# Residue replacements in a minibinder against a YceI family protein

The target was a bacterial YceI family protein, possibly a single domain of it. The binder was a 71-residue minibinder.

Target sequence: MSLVDSSISPRTSRFITVDVFTSGYRAVGKVGVTSHGAMGMMNDSTHSSLDMNDARMARLLMPTKLVDHFEVIRMMKKQVHAMCLSRQEDLGPHAIVRGGYLSTVEHKIRLTTQMFEIEGVMELPGRFDFTALITEGTREFIPIFNATLTAILIPNLKVESAGILINRKTVDIMALLTHRVKPES

Starting design: MIRDILKVDEDEIDDPDENGSALAALAFAISADDEAVLITSDGKEYKFTLDGNTLSFKSDDGEEFEIELDL

Modelled complex:
């Protein structure tokens, strides 16, 4: 029998501050990431949950009445709709998918889940392909850059973030902002 | 940085019946060390602090008021 293998628990290289949104709650705290950042942590198929340290959580509709503070909480990744990051580099070194050495193309997008509206930028090696990213993609969480999030039930409150990781399985609507039809004034 | 922005009409800033859930969400953001601002329809920006259940607002020109939240 060997000693506990350190490869069983990924080594945390740093802690990052995140806001996590589920269907009913907002949680804010610190999560440990490896050198692969938040993208690596959230898309690691060997773990179904994440730990958030020094976590504050509240209901979306009445956040001040049920504010809880825990030294650590555990969250099921599949129940997360969105994770907002303080800095774009917190996503990790592989957040942008590259097709070789070429630069990416920016796509301004709007998406929704049942609880949230998000606008921002996806950086992709080529044209936007909804099926490849959302319906048949292999990454559970996809990055939206320079993004805003709005809880549908509190529409005048916007949360700005340099990068938001979206659970692709919670997305119900997605559109390119360049396809928006201008209304007659 | 993660930043909460609340937009309200300038004559409804201190009306908790009109903006209760949004103000409570803003107070939560501040208590969790997010940046937070309130911007009125006329573009005036307020910085605020939270002390217990009291949310205090201060504009650049020194106008101040407080709202008690129900915790």
């Amino acid at each position: 029998m060997s000693l506990v293998d350190s490869s069983i628990s990924p080594r945390t290289s740093r802690f990052i501050t995140v806001d996590v949104f589920t269907s009913g709650y907002r949680a804010v705290g610190k999560v440990g990431v490896t050198s692969h950042g938040a993208m690596g942590m959230m898309n690691d198929s060997t773990h179904s949950s994440l730990d958030m340290n020094d976590a504050r959580m509240a209901r979306l509709l009445m956040p001040t009445k049920l504010v809880d503070h825990f030294e650590v909480i555990r969250m099921m990744k599949k129940q997360v709709h969105a994770m907002c990051l303080s800095r774009q580099e917190d996503l990790g070194p592989h957040a942008i998918v590259r097709g070789g050495y070429l630069s990416t193309v920016e796509h301004k997008i709007r998406l929704t889940t049942q609880m949230f509206e998000i606008e921002g930028v996806m950086e992709l090696p080529g044209r936007f392909d909804f099926t490849a990213l959302i319906t048949e993609g292999t990454r559970e969480f996809i990055p939206i850059f320079n993004a805003t999030l709005t809880a549908i039930l509190i529409p005048n409150l916007k949360v700005e973030s340099a990068g938001i990781l979206i659970n692709r399985k919670t997305v119900d609507i997605m559109a390119l902002l360049t396809h928006r039809v201008k209304p007659e004034s | 940085m993660i930043r909460d922005i609340l937009k309200v009409d300038e004559d409804e800033i201190d009306d908790p019946d009109e903006n209760g859930s949004a103000l409570a969400a803003l107070a939560f953001a501040i208590s969790a060390d997010d940046e937070a601002v309130l911007i009125t329809s006329d573009g005036k920006e307020y910085k605020f602090t939270l002390d217990g259940n009291t949310l205090s607002f201060k504009s650049d020109d020194g106008e101040e008021f407080e709202i008690e939240l129900d915790l």

Structures and binding effects reported here were all computed by models; none was measured in an experiment.

In the starting model, the binder's first strand lay along the target, with backbone hydrogen bonds from Met1, Arg3, Ile5 and Lys7 to target Ser86, Glu160, Lys158 and Asn156. Binder Arg3 also formed a salt bridge with target Glu160, and binder Ile2 packed against a patch including target Val18 and Cys84. The binder's helix supplied Phe28, which sat among target Arg26, Val28, Arg56, Met57, Ala58 and Val67. Binder Ser21 and Ala24 met the target loop around Leu61 and Pro63. Binder Asp4 and Asp34 both paired with target Arg26 but lay close to the like-charged Asp19 of the target.

Each step below was compared with the reference, meaning the best design so far.

## 1. Step 1: p.Lys7Asp/p.Val8Ala/p.Leu71Ile

Under the p.Lys7Asp/p.Val8Ala/p.Leu71Ile variant, interaction with the target was predicted to be strongly disfavoured, and the reference stayed in place. Binder Lys7 had paired through its backbone with target Asn156, while its charge lay near target Lys158. Binder Val8 only grazed Asn156, and binder Leu71 packed on target Thr64. The variant's placement was too uncertain to describe new contacts. The old contacts did not explain so large a loss, since an acidic residue near Lys158 might have been expected to help.

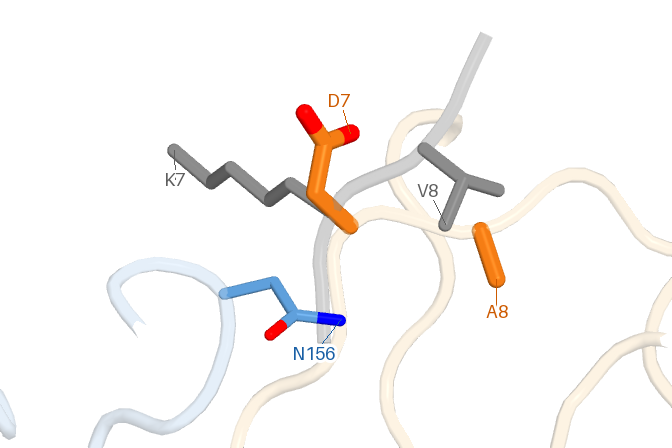
Close-up of p.Lys7Asp/p.Val8Ala near target Asn156, with the old side chains gray, the new ones orange and the target's residues blue. Only one of the repeated predictions is pictured each time, with dashes for its possible hydrogen bonds; some don't hold up in repeat predictions, and the text doesn't count them.

## 2. Step 2: p.Met1Asn/p.Ile2Tyr/p.Lys7Asn

Within the binder, the p.Met1Asn/p.Ile2Tyr/p.Lys7Asn change was predicted to decrease affinity for the target by a wide margin. The reference was kept. Binder Ile2 had packed on target Val18, Asp19, Cys84, Leu85 and Ser86, between the backbone pairings of Met1 with Ser86 and Lys7 with Asn156. No reliable arrangement emerged for the new residues. A plausible inference is that tyrosine, larger and more polar than isoleucine, suited the patch at position 2 poorly, though the three replacements were not separated.

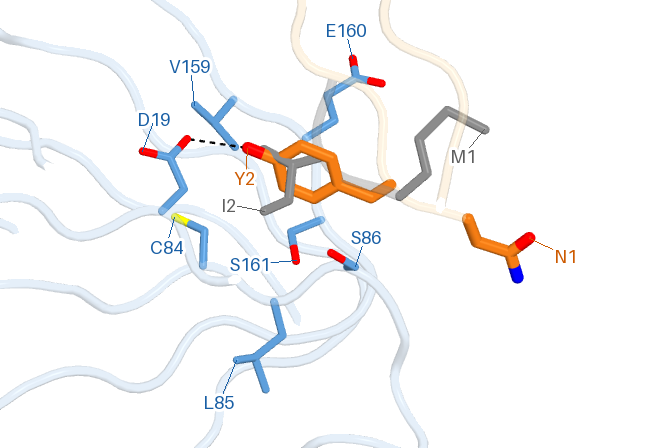
Close-up of p.Met1Asn/p.Ile2Tyr with target Asp19, Cys84, Leu85, Ser86, Val159, Glu160 and Ser161.

## 3. Step 3: p.Arg3His/p.Ser21Tyr/p.Ala32Leu

Consider p.Arg3His/p.Ser21Tyr/p.Ala32Leu, which was predicted to worsen binding; the reference did not change. Binder Arg3 had held target Glu160 through both a backbone hydrogen bond and a salt bridge. On the helix, the side chain of binder Ser21 had bonded to the backbone of target Leu61, and binder Ala32 had packed on target Val28. The model could not settle the variant's contacts. Histidine is shorter than arginine and usually less charged, so a weaker hold on Glu160 may have contributed, alongside the two bulkier helix residues.

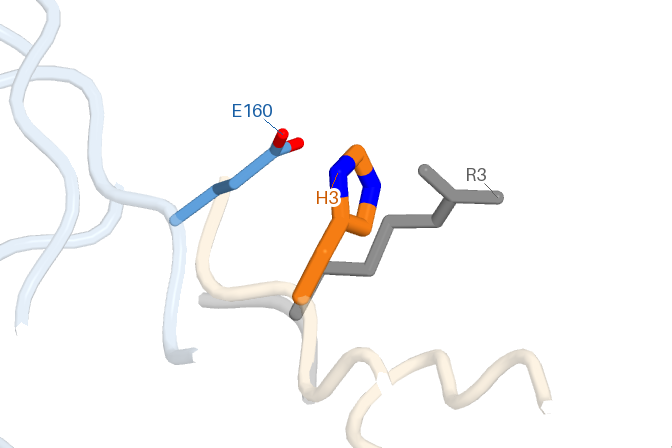
Close-up of p.Arg3His with target Glu160.

## 4. Step 4: p.Met1Asp/p.Ile2Val/p.Asp34Arg

Record — substitution set p.Met1Asp/p.Ile2Val/p.Asp34Arg; standing against the running best: predicted to outperform it. This variant became the new reference. Binder Asp1 kept the backbone pairing with target Ser86, and binder Val2 still packed on target Asp19 and Cys84, though it touched less than isoleucine had. At position 34, the aspartate had bonded with target Arg26 while crowding target Asp19; the arginine instead formed a salt bridge with Asp19 and a hydrogen bond to Ser86. The exchange of a like charge for an opposite one beside Asp19 probably helped, but its share of the gain was not isolated.

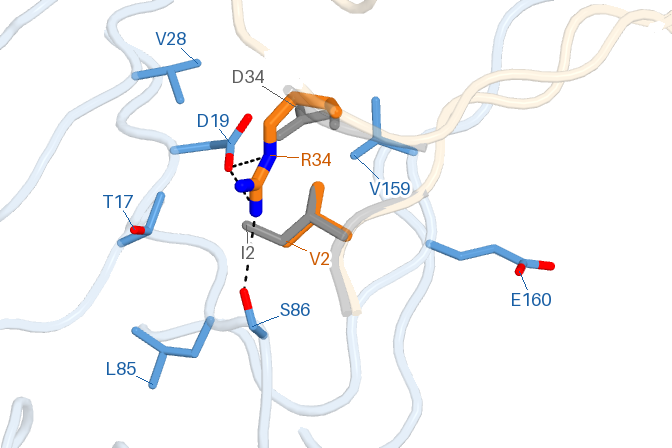
Close-up of p.Ile2Val/p.Asp34Arg with target Thr17, Asp19, Val28, Leu85, Ser86, Val159 and Glu160.

## 5. Step 5: p.Ala32Pro/p.Asp70Ser

Note: p.Ala32Pro/p.Asp70Ser was expected to weaken the complex with the target severely, so the reference from step 4 remained. Binder Ala32, on the helix, had packed on target Val28 and Arg56. Binder Asp70, in the terminal loop, had only slight contact with target Lys65. Where the altered residues would sit was left unresolved. Proline fits poorly within most helices, so a disturbed helix at position 32 is a reasonable inference, with any effect of serine at position 70 unknown.

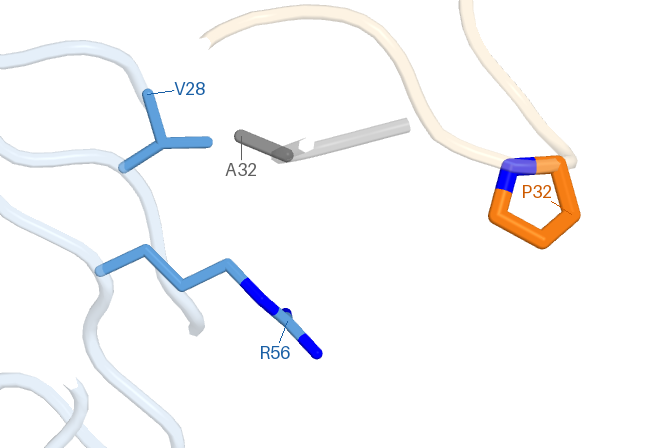
Close-up of p.Ala32Pro laid onto the earlier design's pose, with target Val28 and Arg56.

## 6. Step 6: p.Asp4Val/p.Leu6Phe/p.Lys7Tyr

Against the running best, the p.Asp4Val/p.Leu6Phe/p.Lys7Tyr variant was predicted to tie on affinity, and it was not carried forward. Binder Asp4 gave up its salt bridge with target Arg26, and Val4 packed on target Leu157 instead. Binder Phe6 kept the packing on target Asn156 but lost that on Leu157, which binder Ala25 now met. Binder Tyr7 preserved the backbone bonds to Asn156 and added packing on target Lys158. The lost charge pair and the new packing may have offset each other.

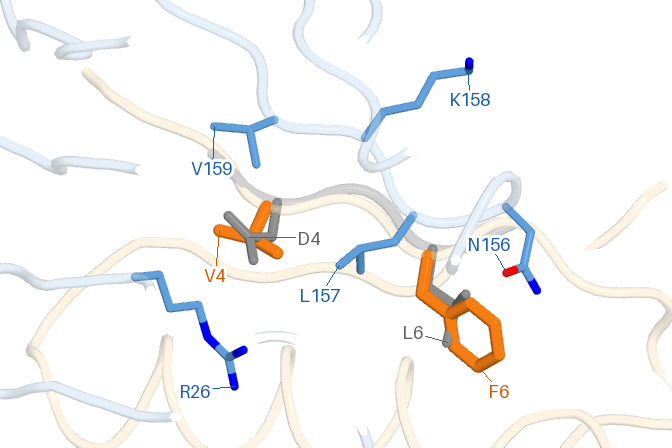
Close-up of p.Asp4Val/p.Leu6Phe with target Arg26, Asn156, Leu157, Lys158 and Val159.

## 7. Step 7: p.Arg3Met/p.Ile5Leu

Under the p.Arg3Met/p.Ile5Leu variant, interaction with the target was predicted to be heavily disfavoured. The reference was unchanged. Binder Arg3 had formed its salt bridge with target Glu160, while binder Ile5 had paired through its backbone with target Lys158 and packed on Glu160. The variant gave no trustworthy picture of either replacement. Methionine carries no charge and cannot replace the salt bridge, which probably accounts for part of the loss; the contribution of leucine could not be judged.

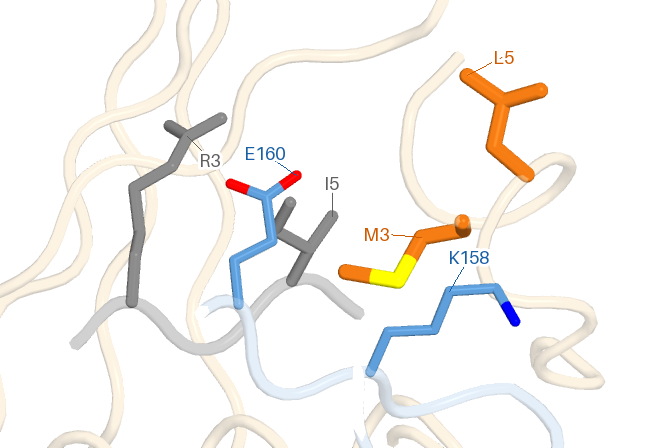
Close-up of p.Arg3Met/p.Ile5Leu laid onto the earlier design's pose, with target Lys158 and Glu160.

## 8. Step 8: p.Phe28Ser/p.Leu71Asp

Within the binder, the p.Phe28Ser/p.Leu71Asp change was predicted to decrease affinity for the target greatly, leaving the reference as it was. Binder Phe28 had reached from the helix to target Arg26, Val28, Arg56, Met57, Ala58 and Val67. Binder Leu71 had made only light contact with target Pro63, Thr64 and Lys65. No firm contacts could be assigned afterwards. Serine is small and polar, so it could not fill the space of the phenylalanine; this is the likelier source of the loss, although aspartate at position 71 was tested with it.

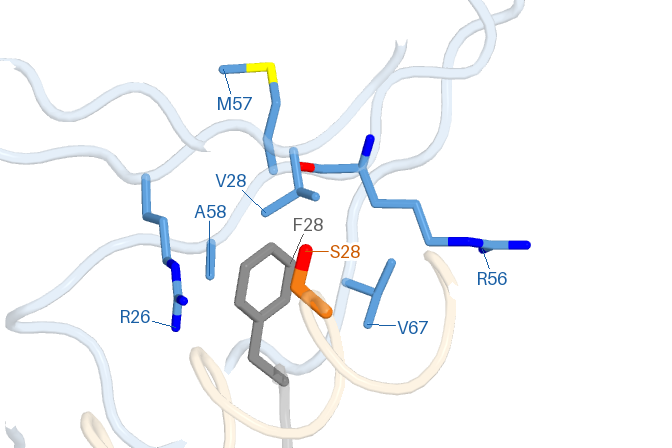
Close-up of p.Phe28Ser with target Arg26, Val28, Arg56, Met57, Ala58 and Val67.

## 9. Step 9: p.Ile5Tyr/p.Gly20Leu/p.Ser31Glu

Consider p.Ile5Tyr/p.Gly20Leu/p.Ser31Glu, which was predicted to worsen binding by a large margin; the reference was retained. Binder Ile5 had packed on target Glu160 and paired with target Lys158. Binder Gly20 had no lasting contact with the target, and binder Ser31 used its backbone, not its side chain, to bond to target Arg56. The new side chains could not be placed with assurance. All three were larger than those they replaced, so crowding is possible, but the contacts did not show where.

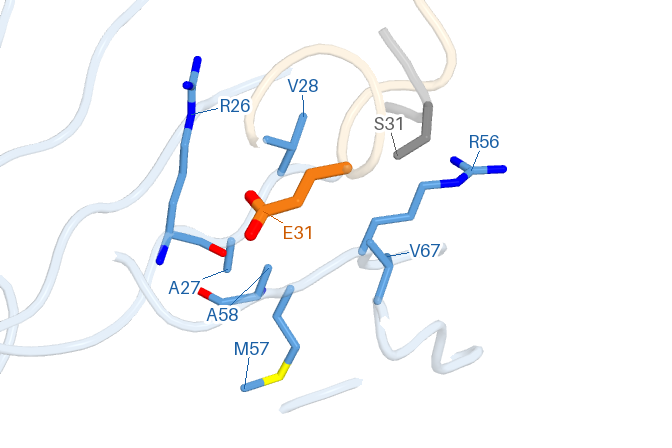
Close-up of p.Ser31Glu laid onto the earlier design's pose, with target Arg26, Ala27, Val28, Arg56, Met57, Ala58 and Val67.

## 10. Step 10: p.Val2Asn/p.Val8Glu/p.Ser31Ala

Record — substitution set p.Val2Asn/p.Val8Glu/p.Ser31Ala; standing against the running best: predicted to underperform it by far. The reference held. Binder Val2 had packed on target Asp19 and Cys84, binder Val8 had brushed target Asn156, and the backbone of binder Ser31 had bonded to target Arg56. The variant's interface remained undefined. Asparagine is polar where valine was hydrophobic, which may have cost packing at position 2, but the other replacements could also have contributed.

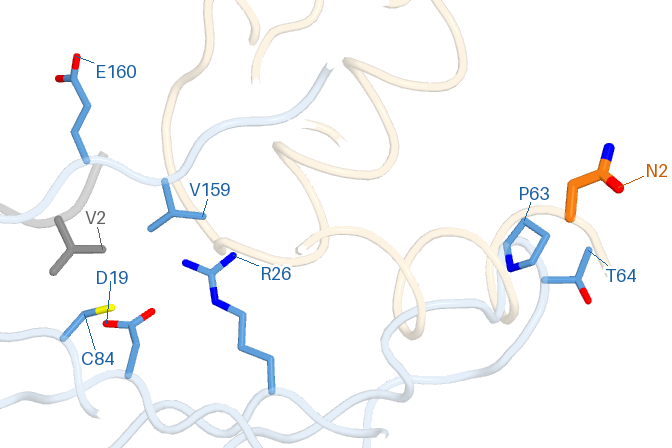
Close-up of p.Val2Asn laid onto the earlier design's pose, with target Asp19, Arg26, Pro63, Thr64, Cys84, Val159 and Glu160.

## 11. Step 11: p.Val8Thr/p.Ala24Gly

Note: p.Val8Thr/p.Ala24Gly was expected to weaken the complex with the target markedly, and the reference was kept. Binder Ala24 had packed from the helix onto target Pro63, whereas binder Val8 had little contact with target Asn156. The resulting contacts were not predicted clearly enough to compare. Glycine has no side chain to pack on Pro63, a likely cost, but so small a contact hardly explained the size of the drop.

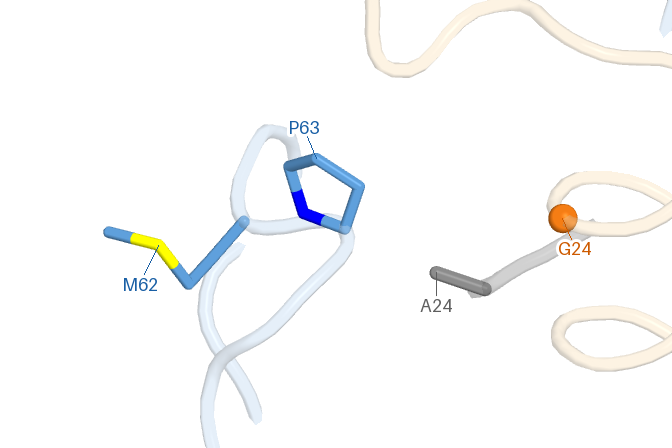
Close-up of p.Ala24Gly laid onto the earlier design's pose, with target Met62 and Pro63.

## 12. Step 12: p.Ile5Val/p.Lys7Tyr

Against the running best, the p.Ile5Val/p.Lys7Tyr variant was predicted to win on affinity by a large margin, and it became the new reference. Binder Val5 kept both the backbone pairing with target Lys158 and the packing on target Glu160. Binder Tyr7 retained the backbone bonds to target Asn156 and packed on Lys158. Elsewhere, binder Leu50 and Leu71 came to pack on target Leu66. The broad aromatic side chain at position 7 probably suited Lys158, yet the same contact had accompanied only a tie in step 6, so it did not explain the whole gain.

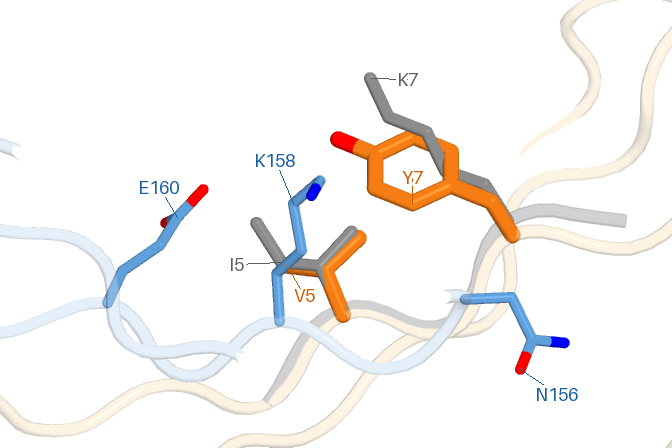
Close-up of p.Ile5Val/p.Lys7Tyr with target Asn156, Lys158 and Glu160.

## 13. Step 13: p.Ala25Gly/p.Glu63Asp

Under the p.Ala25Gly/p.Glu63Asp variant, interaction with the target was predicted to be disfavoured; the step 12 design stayed the reference. Position 25 of the binder touched target Leu157 only faintly before and after, and position 63 had no steady contact in either case. The differences lay elsewhere: binder Ser21 lost its hydrogen bond to the backbone of target Met62, and binder Leu50 and Leu71 left target Leu66. New packing of binder Val2 on target Leu85 and of Leu71 on target Lys65 evidently did not compensate. Glycine may have loosened the helix, an indirect effect.

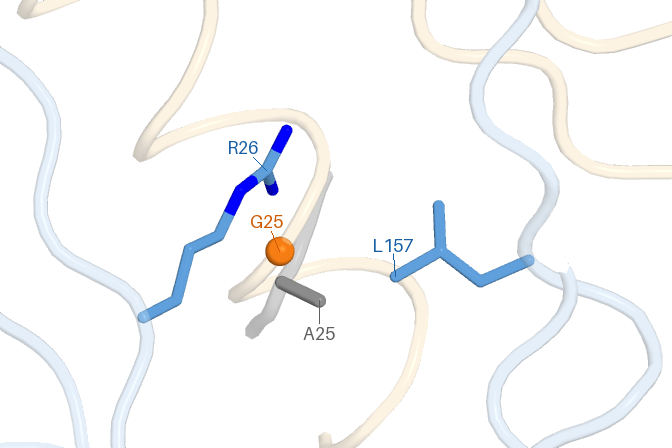
Close-up of p.Ala25Gly with target Arg26 and Leu157.

## 14. Step 14: p.Asp4Val/p.Ser21Ala/p.Ala25Gly

Within the binder, the p.Asp4Val/p.Ser21Ala/p.Ala25Gly change was predicted to decrease affinity for the target severely. The reference was not replaced. Binder Val4 packed on target Leu157 but lost the salt bridge of Asp4 with target Arg26. Binder Ala21 still packed on target Ile154, but no longer on Leu61, and the side-chain hydrogen bond to the backbone of Met62 was gone. Binder Gly25 made only faint contacts. Alanine cannot form the bond that serine made, so the loss of two polar interactions together is a plausible cause.

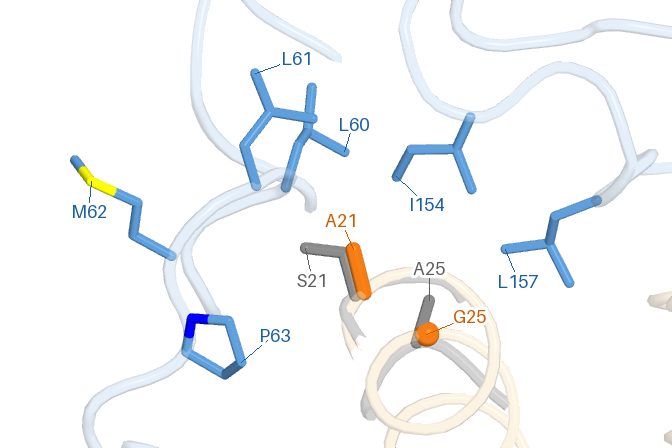
Close-up of p.Ser21Ala/p.Ala25Gly with target Leu60, Leu61, Met62, Pro63, Ile154 and Leu157.

## 15. Step 15: p.Asp14Pro/p.Ala22Pro/p.Ile30Val

Consider p.Asp14Pro/p.Ala22Pro/p.Ile30Val, which was predicted to worsen binding; the reference again stood. Binder Pro22 packed on target Ile154, where alanine had made only marginal contact, while positions 14 and 30 had no steady contact before or after. Nearby, binder Asn19 lost its hydrogen bond to target Asn156, and Ser21 lost both its bond to the backbone of Met62 and its packing on Ile154. Proline at position 22 may have disturbed this part of the helix, though the three replacements were not separated.

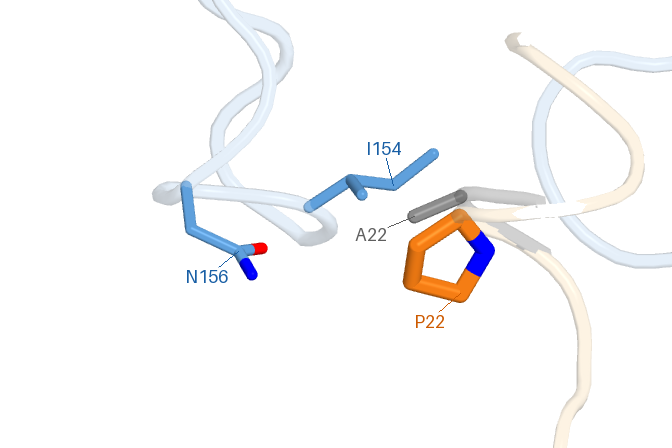
Close-up of p.Ala22Pro with target Ile154 and Asn156.

## Final design and what the target favors

The best design overall was the step 12 variant, which carried p.Met1Asp/p.Ile2Val/p.Ile5Val/p.Lys7Tyr/p.Asp34Arg relative to the start. It was predicted to bind far better than the starting design.

Final design: DVRDVLYVDEDEIDDPDENGSALAALAFAISADREAVLITSDGKEYKFTLDGNTLSFKSDDGEEFEIELDL

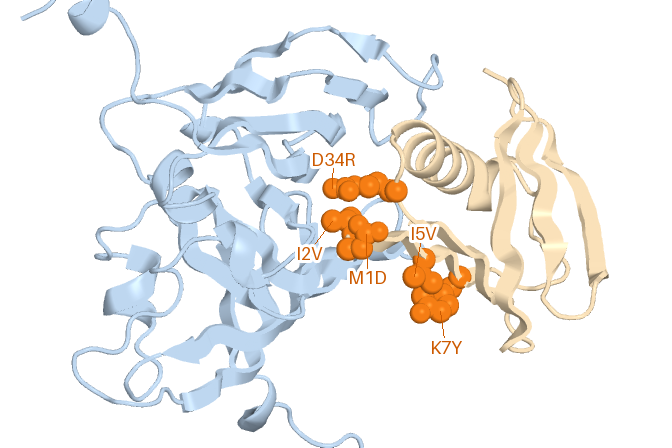
The whole final complex, with the target pale blue, the binder pale orange and the side chains that differ from the start shown as orange spheres.

The predictions favored a first strand that paired along the target through its backbone and carried a suitable side chain at each contact. Position 2 favored a compact hydrophobic residue; valine was in a winning set, tyrosine and asparagine in losing ones. Position 3 favored arginine opposite target Glu160, since both sets that removed it lost. Valine served at position 5, and tyrosine at position 7 could pack on target Lys158. Aspartate at position 4 paired with target Arg26, but its value was unsettled: valine there appeared in one tie and one large loss.

On the helix, phenylalanine at position 28 filled the broadest contact, and small residues suited positions 21, 24 and 32. Serine at position 21 added a hydrogen bond to the target loop. Past the helix, arginine at position 34 answered the negative charge of target Asp19.

The predictions advised against polar or bulky residues at position 2, loss of the charge at position 3, loss of the aromatic ring at position 28, and glycine or proline within the helix. Changes at position 8 also accompanied large losses every time, despite its slight contact with the target. Most of these replacements were tested in combination, so each lesson is a predicted tendency rather than an isolated effect.